# Antibody substitutions against a leech homeodomain

The target, from a Helobdella robusta homeobox domain-containing protein: RKKKTRTVFSRNQVFQLESIFDLKRYLSSSERAGLATTLRLTETQVKIWFQNRRNKWKRQIASELENTN

The starting antibody Fv: VH: QVQLVESGGGSVQPGRSLRLSCEASGFTFSNSLMHWVRQPPGKGLEWVSSISPSGIPSAYADSVKGRFTISRDNARNSLYLQMNSLRLEDTAFYYCAKDNFENPFDIYAFQYWGQGTLVTVSS VL: QSVLTQPPSASGTPGQRVTISCSGSSSDSVIIFAYWYQQLPGTAPKLLIYRSNNRPSGVPDRFSGSRSGTSASLAISGLRSEDEADYYCAAIGKTENNYGVFGTGTKVTVL

This is the structural model for those sequences.
């Protein structure tokens, strides 16, 4: 069984990723590759970050619907 | 104190190009998403393009994709829209806008707008 | 792009309450958050309401917003002559890419 790796993102990396998520929730392959290069991350790290962030966003939506109805 | 000032509008024939500029002040430009919104005279608002703080990625409306390019120069606090292959339907007031980024859902909260610059495309 | 549908016009006399609806298409029928803009003749739009029911500083409390399922609503209480303007909604839905989508616009006339 391969070692489970948890990435610790820097504050600047998180800021950049969050800003981009606000603009696009899904990236194309080329956008993911470019962002990975810019942030000094792997494409897999960016892909997983976006997957996890979309799940968080869905939970945020559910919470906001309960509060604003 | 937030100010956005557009320039570069004018009259051109179809197929020509224009470059719009927006000069920003009163906030940390390099930390902000920036947007272009247009309005044909007598018609409604239409989102055109948005750009992330670092310049990558950017997003475009389908009607302008492949013809318009949004860019920014964070050292100059400037936002740009390069408009190529202009068409009659691109005639509009073009506004530079800043969202009120306090919450992940605030991307559509355009609190600050420039005065607009008119682009007229006619034969 | 999806279209948000608004009535083309609405009217009231001074002091009345005017309500403007904003509805999404069937594929994007759930509105998560709505945003409202006022545009006075010859001016840039002004943000009135964000995240469905919040007012930016300087917007009078006679402007209020609400959201229910597939629609959102702007209410103008105590209608005044200076409220004669175009009003646009915008919304966040469940779509994968959350581009700015504006409603078709409503002209409010004060009689």
């Amino acid at each position: 069984r391969k070692k489970k790796t948890r990435t610790v993102f820097s504050r600047n990396q998180v800021f950049q990723l969050e800003s981009i998520f606000d603009l696009k929730r899904y990236l194309s392959s080329s956008e993911r590759a470019g962002l990975a290069t810019t942030l000094r991350l792997t494409e897999t790290q960016v892909k997983i970050w976006f997957q996890n962030r979309r799940n968080k966003w869905k939970r945020q939506i559910a919470s906001e619907l309960e509060n604003t109805n | 104190q937030v100010q956005l000032v557009e320039s570069g509008g004018g009259s051109v024939q179809p197929g020509r190009s224009l470059r719009l500029s927006c000069e920003a002040s009163g906030f940390t430009f390099s930390n902000s998403l920036m947007h272009w919104v247009r309005q044909p005279p007598g018609k409604g608002l239409e989102w055109v393009s948005s750009i992330s703080p670092s310049g990558i990625p950017s997003a475009y409306a389908d009607s302008v994709k492949g013809r318009f390019t949004i860019s920014r120069d964070n050292a100059r606090n400037s936002l740009y829209l390069q408009m190529n292959s202009l068409r009659l339907e691109d005639t509009a007031f073009y506004y530079c806008a800043k969202d009120n980024f306090e919450n992940p859902f605030d991307i559509y909260a355009f609190q600050y707008w420039g005065q607009g610059t008119l682009v007229t495309v006619s034969s | 792009q999806s279209v948000l549908t608004q009535p083309p016009s609405a009217s009231g006399t001074p002091g009345q309450r005017v309500t403007i609806s904003c509805s999404g298409s069937s594929s994007d029928s759930v509105i998560i958050f709505a945003y409202w803009y006022q545009q006075l003749p010859g001016t840039a739009p002004k943000l009135l309401i964000y995240r469905s029911n919040n007012r930016p500083s300087g917007v009078p409390d006679r402007f209020s917003g609400s959201r229910s399922g597939t629609s959102a609503s702007l209410a103008i209480s105590g209608l005044r002559s200076e409220d004669e303007a175009d009003y646009y909604c915008a919304a966040i839905g469940k779509t994968e890419n959350n581009y700015g989508v504006f409603g078709t616009g409503t002209k409010v006339t004060v009689l």

Heavy- and light-chain residues carry H: and L:, numbered sequentially along each chain; unprefixed residues belong to the target. The starting Fv covers a helix running through Phe15 to Leu23, the loop around Tyr26, and a second helical stretch from Trp57 to Leu65. All structures and binding outcomes here are computed, and none comes from an experiment.

## CDR-H3 and the two helices

H:F105L shrinks a CDR-H3 side chain resting on Trp57, Gln60 and Ile61. The modelled interface deteriorates, and the starting design remains the current lead. No reliable pose emerges, so the cause is unclear; in this setting the ring may supply needed packing.

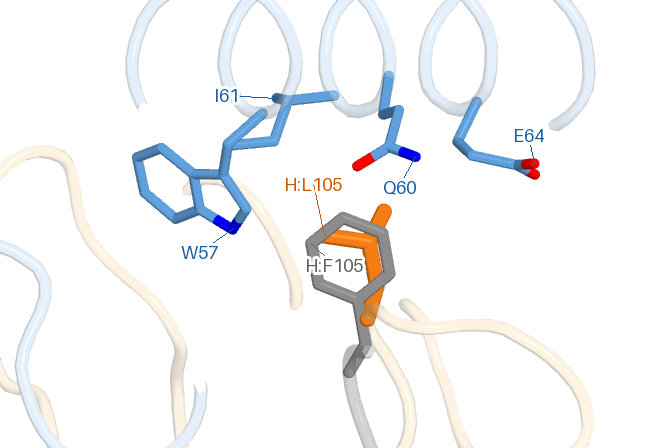
H:F105L beside Trp57, Gln60, Ile61 and Glu64, with the old side chain gray, the new one orange and target residues blue. These views use one predicted model apiece and draw its polar contacts as dashes; the description keeps to bonds found in a majority of the models.

H:F101R replaces a CDR-H3 ring lying against Asp22. Predicted affinity increases, and this candidate becomes the current lead. The arginine forms a salt bridge with Asp22 and a hydrogen bond to Ser19. A positive, hydrogen-donating group probably suits this acidic, polar patch better than a phenyl ring.

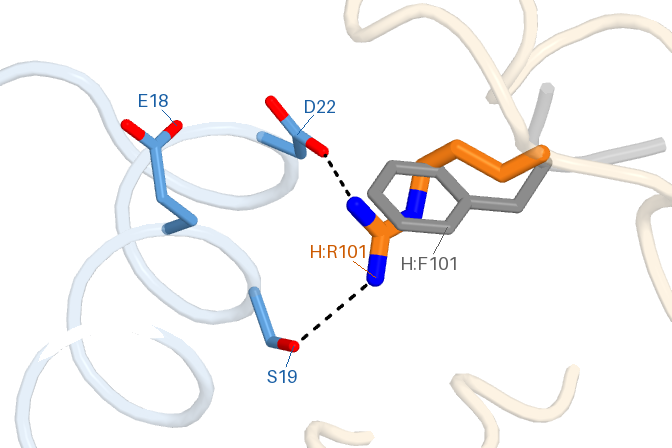
H:F101R with Glu18, Ser19 and Asp22.

## CDR-H2 and the light-chain edge

One candidate combines H:P57L, L:N53W, L:N54R and L:I92L. H:Pro57 sits on Ile20 and Lys24, while the light-chain residues make no steady contact. The modelled interface improves, and all four are carried forward.

H:Leu57 extends to Leu23 and Glu31, L:Leu92 meets Trp57, and L:Trp53 and L:Arg54 graze Thr68, the arginine also brushing Glu64. Nearby, H:Ser54 gains a hydrogen bond to Gln16, and H:Ile56 settles on Ile20 and Thr38. Broader hydrophobic packing is a plausible cause, but no single substitution can be credited.

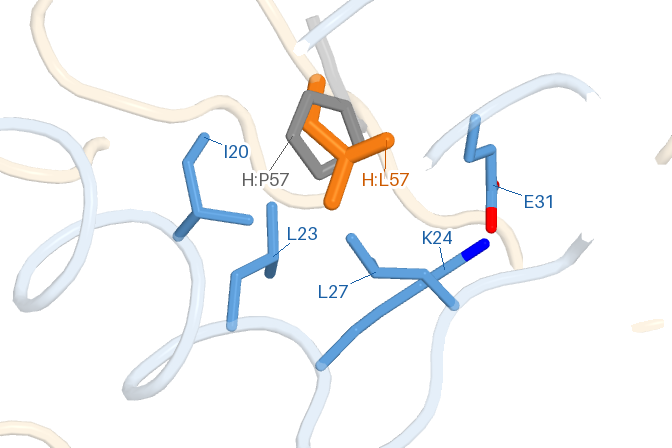
H:P57L with Ile20, Leu23, Lys24, Leu27 and Glu31.

## The Trp57 patch and the heavy-chain face

H:F105W enlarges the ring that now touches Trp57, Gln60, Ile61 and Glu64. Predicted affinity holds level, and the current lead stays. Tryptophan keeps only Trp57 and Gln60, while L:Arg67 gains a hydrogen bond to the Glu64 backbone. The extra bulk apparently adds no useful packing.

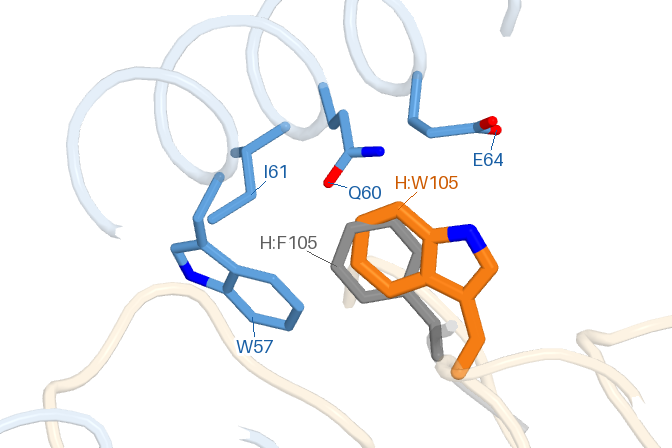
H:F105W with Trp57, Gln60, Ile61 and Glu64.

H:N31A, H:S50K and H:R101S come together. H:Asn31 rests on Phe15, H:Ser50 grazes Leu23, and H:Arg101 bonds to Ser19 and Asp22. The combination is predicted to be severely damaging and is dropped. It yields no dependable pose. Removing the salt bridge and placing a charge near Leu23 are both suspects.

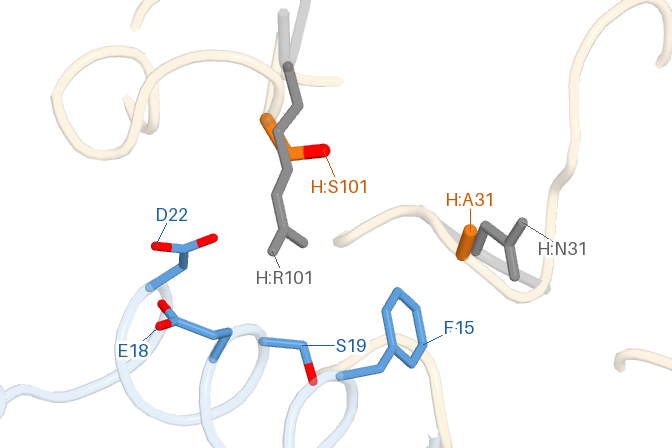
H:R101S and H:N31A with Phe15, Glu18, Ser19 and Asp22.

H:S50N alone alters the CDR-H2 serine at the edge of Leu23. It is expected to hurt, so serine stays. Asparagine presses against Leu23, and H:Leu33 gains contact with Asp22. More contact need not help: a larger polar group may fit poorly against this leucine.

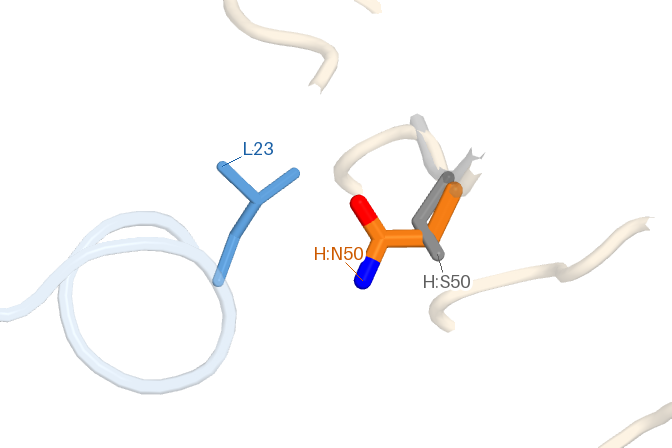
H:S50N with Leu23.

## Contacts across both chains

H:L33V, H:S54G, H:F105Y and L:E96L form one candidate. H:Leu33 touches Leu23, H:Ser54 bonds to Gln16, H:Phe105 covers the Trp57 patch, and L:Glu96 lies on Tyr26 with a backbone hydrogen bond to Arg25. The set is predicted to be tolerated, without gain, and is not kept.

Valine only skims Ser19, glycine loses the Gln16 bond, and tyrosine retains just Glu64. L:Leu96 lies against Arg25 and Tyr26, and L:Ile32 reaches Glu64. Gains and losses may cancel.

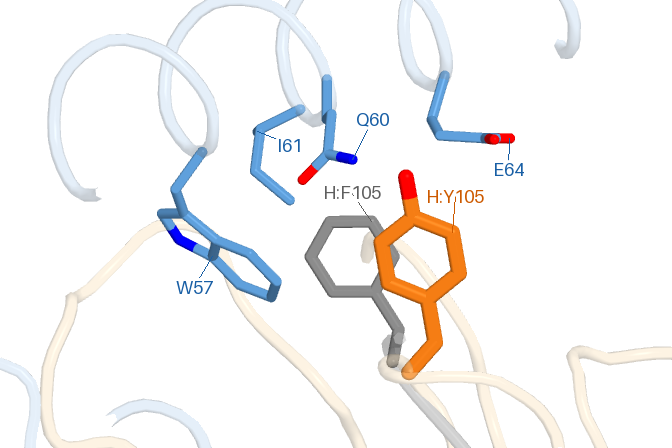
H:F105Y with Trp57, Gln60, Ile61 and Glu64.

H:N31Q, H:S50F and L:F33W enlarge side chains that respectively touch Phe15, graze Leu23 and rest on Glu64. Predicted affinity decreases sharply, and the current lead stands. Without a credible pose, blame cannot be assigned, although crowding at H:50 would fit the lysine and asparagine candidates too.

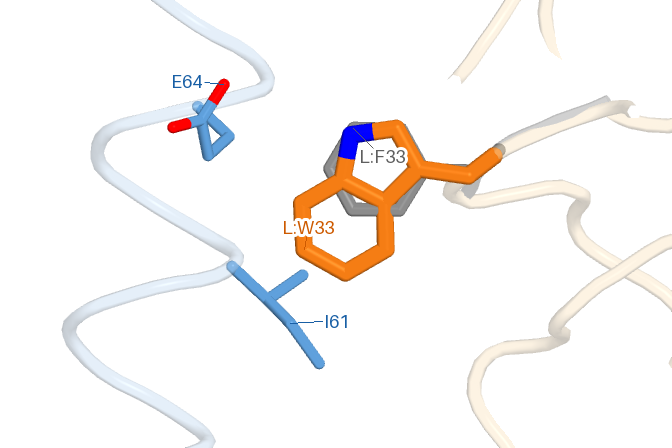
L:F33W with Ile61 and Glu64, the variant laid onto the earlier design's pose.

L:R54H changes a CDR-L2 arginine that brushes Glu64 and Thr68. The modelled interface is essentially unchanged, and arginine is retained. Histidine makes no lasting contact, suggesting that this position contributes little at this stage.

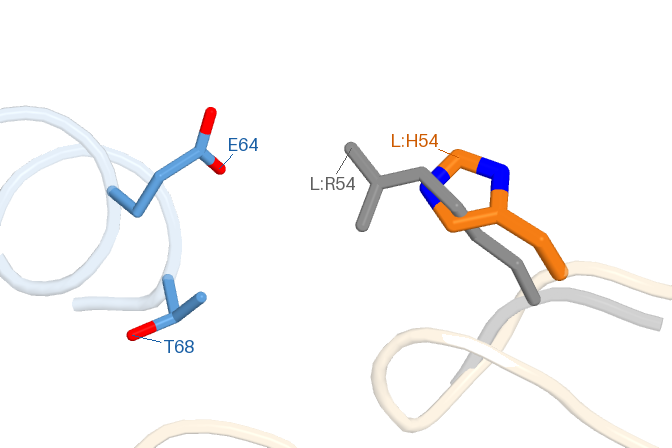
L:R54H with Glu64 and Thr68.

## Around Ser19 and the adjoining loop

H:P53A replaces a CDR-H2 proline lying on Phe15 and Ser19. The substitution is predicted to be advantageous and joins the current lead. Alanine keeps Phe15 and makes a backbone hydrogen bond to Ser19, plausibly through the amide hydrogen that proline lacks. H:Leu33 also gains Ser19 and Asp22, and H:Arg101 adds a salt bridge with Glu18, suggesting a closer fit along the helix.

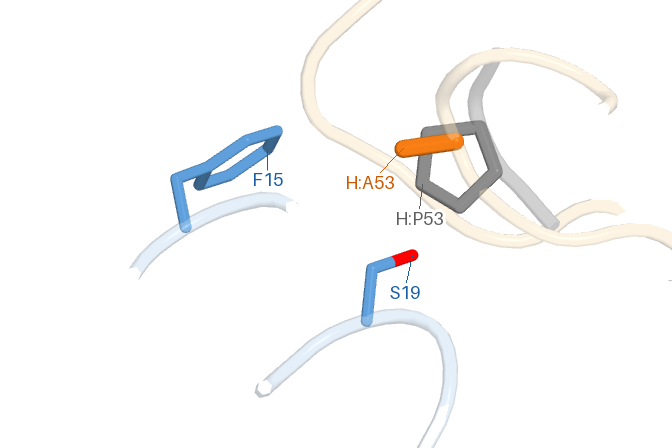
H:P53A with Phe15 and Ser19.

L:N97W alters a CDR-L3 residue lightly touching Leu23, Lys24 and Arg25. Predicted affinity barely moves, so asparagine stays. The indole finds no stable partner, though L:Tyr99 now meets Leu23. A large ring seems to offer nothing here.

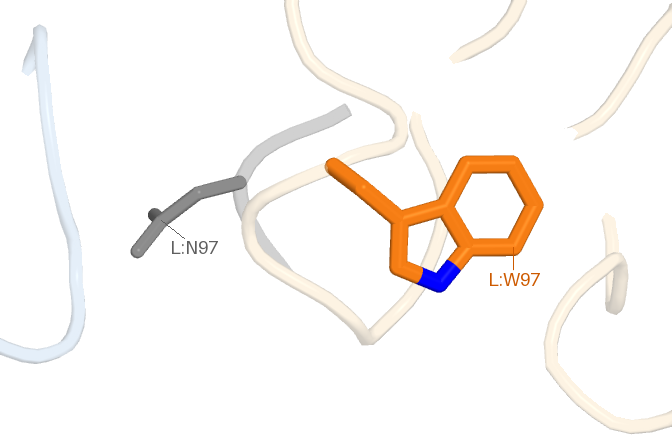
L:N97W, with the old binder laid onto the new pose and no target residue close enough to draw.

H:L57T shortens the leucine spanning Ile20, Leu23, Lys24 and Glu31. The modelled interface deteriorates, and leucine is kept. Threonine reaches only Ile20 and Lys24, as proline did, which suggests that leucine's longer nonpolar reach matters.

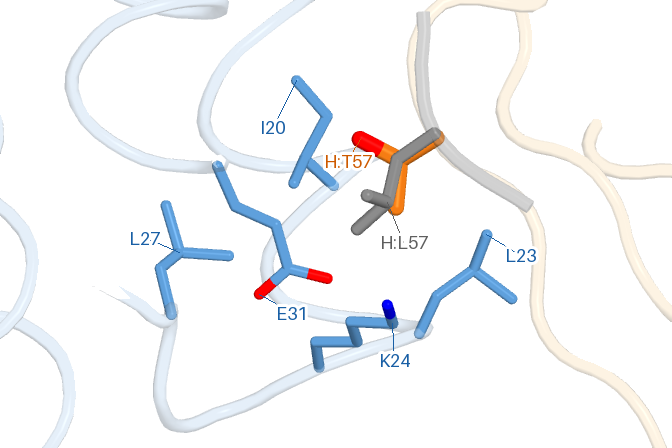
H:L57T with Ile20, Leu23, Lys24, Leu27 and Glu31.

H:S54G, now on its own, removes the serine bonded to Gln16. It is expected to help and enters the current lead. Glycine hardly touches Gln16; H:Ser52 gains Ser19, while H:Ile56 loses Leu35. These contacts do not clearly explain the gain, though glycine may let the loop settle more easily. Its earlier neutral showing involved other substitutions and preceded H:P53A.

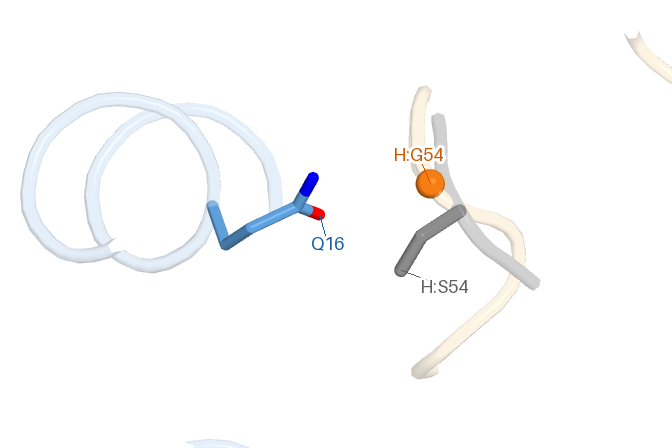
H:S54G with Gln16.

H:N31D puts a charge on the CDR-H1 residue touching Phe15. The prediction shows it tolerated but no better, and it is left out. Aspartate keeps the contact, probably because its shape resembles asparagine's.

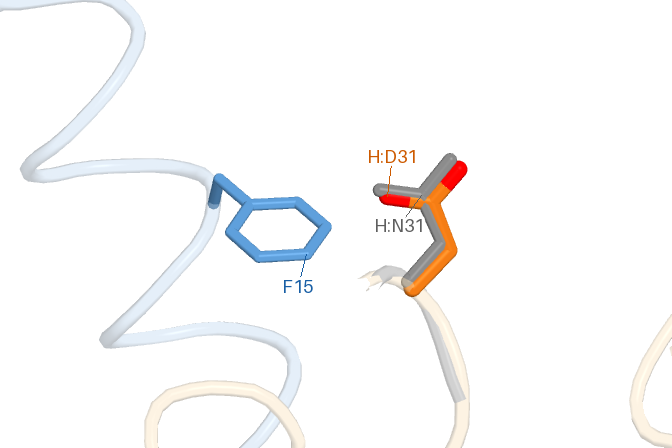
H:N31D with Phe15.

## CDR-H3 and CDR-L1

H:F105L returns with H:I107A and L:F33L. H:Phe105 lies on Trp57, Gln60 and Ile61, H:Ile107 on Asp22, and L:Phe33 on Glu64 and Leu65. Predicted affinity increases, and the candidate becomes the current lead.

H:Leu105 holds the same patch and adds Glu64, H:Ala107 keeps Asp22, and L:Leu33 keeps Glu64 but not Leu65. H:Tyr108 trades its hydrogen bond to Arg25 for one to the Leu23 backbone and packs against that leucine, while H:Asn31 leaves Phe15. The smaller side chains may let the loops reseat together. Since H:F105L alone was unfavorable in the starting design, its effect appears to depend on its surroundings.

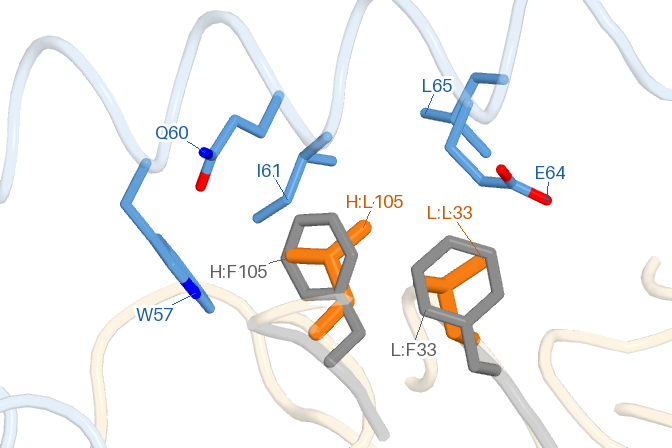
H:F105L and L:F33L with Trp57, Gln60, Ile61, Glu64 and Leu65.

## What the target asks of a binder

This candidate is the best overall, with a confidently modelled interface and far better predicted binding than the start. It carries H:P53A, H:S54G, H:P57L, H:F101R, H:F105L, H:I107A, L:F33L, L:N53W, L:N54R and L:I92L.

Its sequence: VH: QVQLVESGGGSVQPGRSLRLSCEASGFTFSNSLMHWVRQPPGKGLEWVSSISAGGILSAYADSVKGRFTISRDNARNSLYLQMNSLRLEDTAFYYCAKDNRENPLDAYAFQYWGQGTLVTVSS VL: QSVLTQPPSASGTPGQRVTISCSGSSSDSVIILAYWYQQLPGTAPKLLIYRSWRRPSGVPDRFSGSRSGTSASLAISGLRSEDEADYYCAALGKTENNYGVFGTGTKVTVL

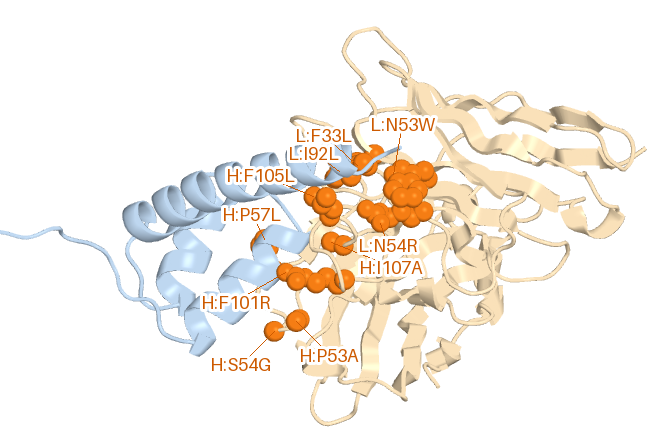
The final complex, with the target pale blue, the binder pale orange and side chains that differ from the start as orange spheres.

The predictions favor arginine at H:101 against Glu18 and Asp22, despite the like charge of nearby Arg53. They favor leucine at H:57 over Ile20 and Leu23, alanine at H:53 with its backbone free to bond to Ser19, and glycine beside it at H:54.

Around Trp57 and Ile61, they favor hydrophobic packing from H:105, L:32 and L:92, with leucine at H:105 succeeding only alongside smaller residues at H:107 and L:33. L:Arg51 and L:Arg54 form modelled salt bridges with Glu64, though neither is shown to be essential.

The predictions argue against enlarging H:Ser50 or shortening H:Leu57, and show no benefit from tryptophan at H:105 or L:97.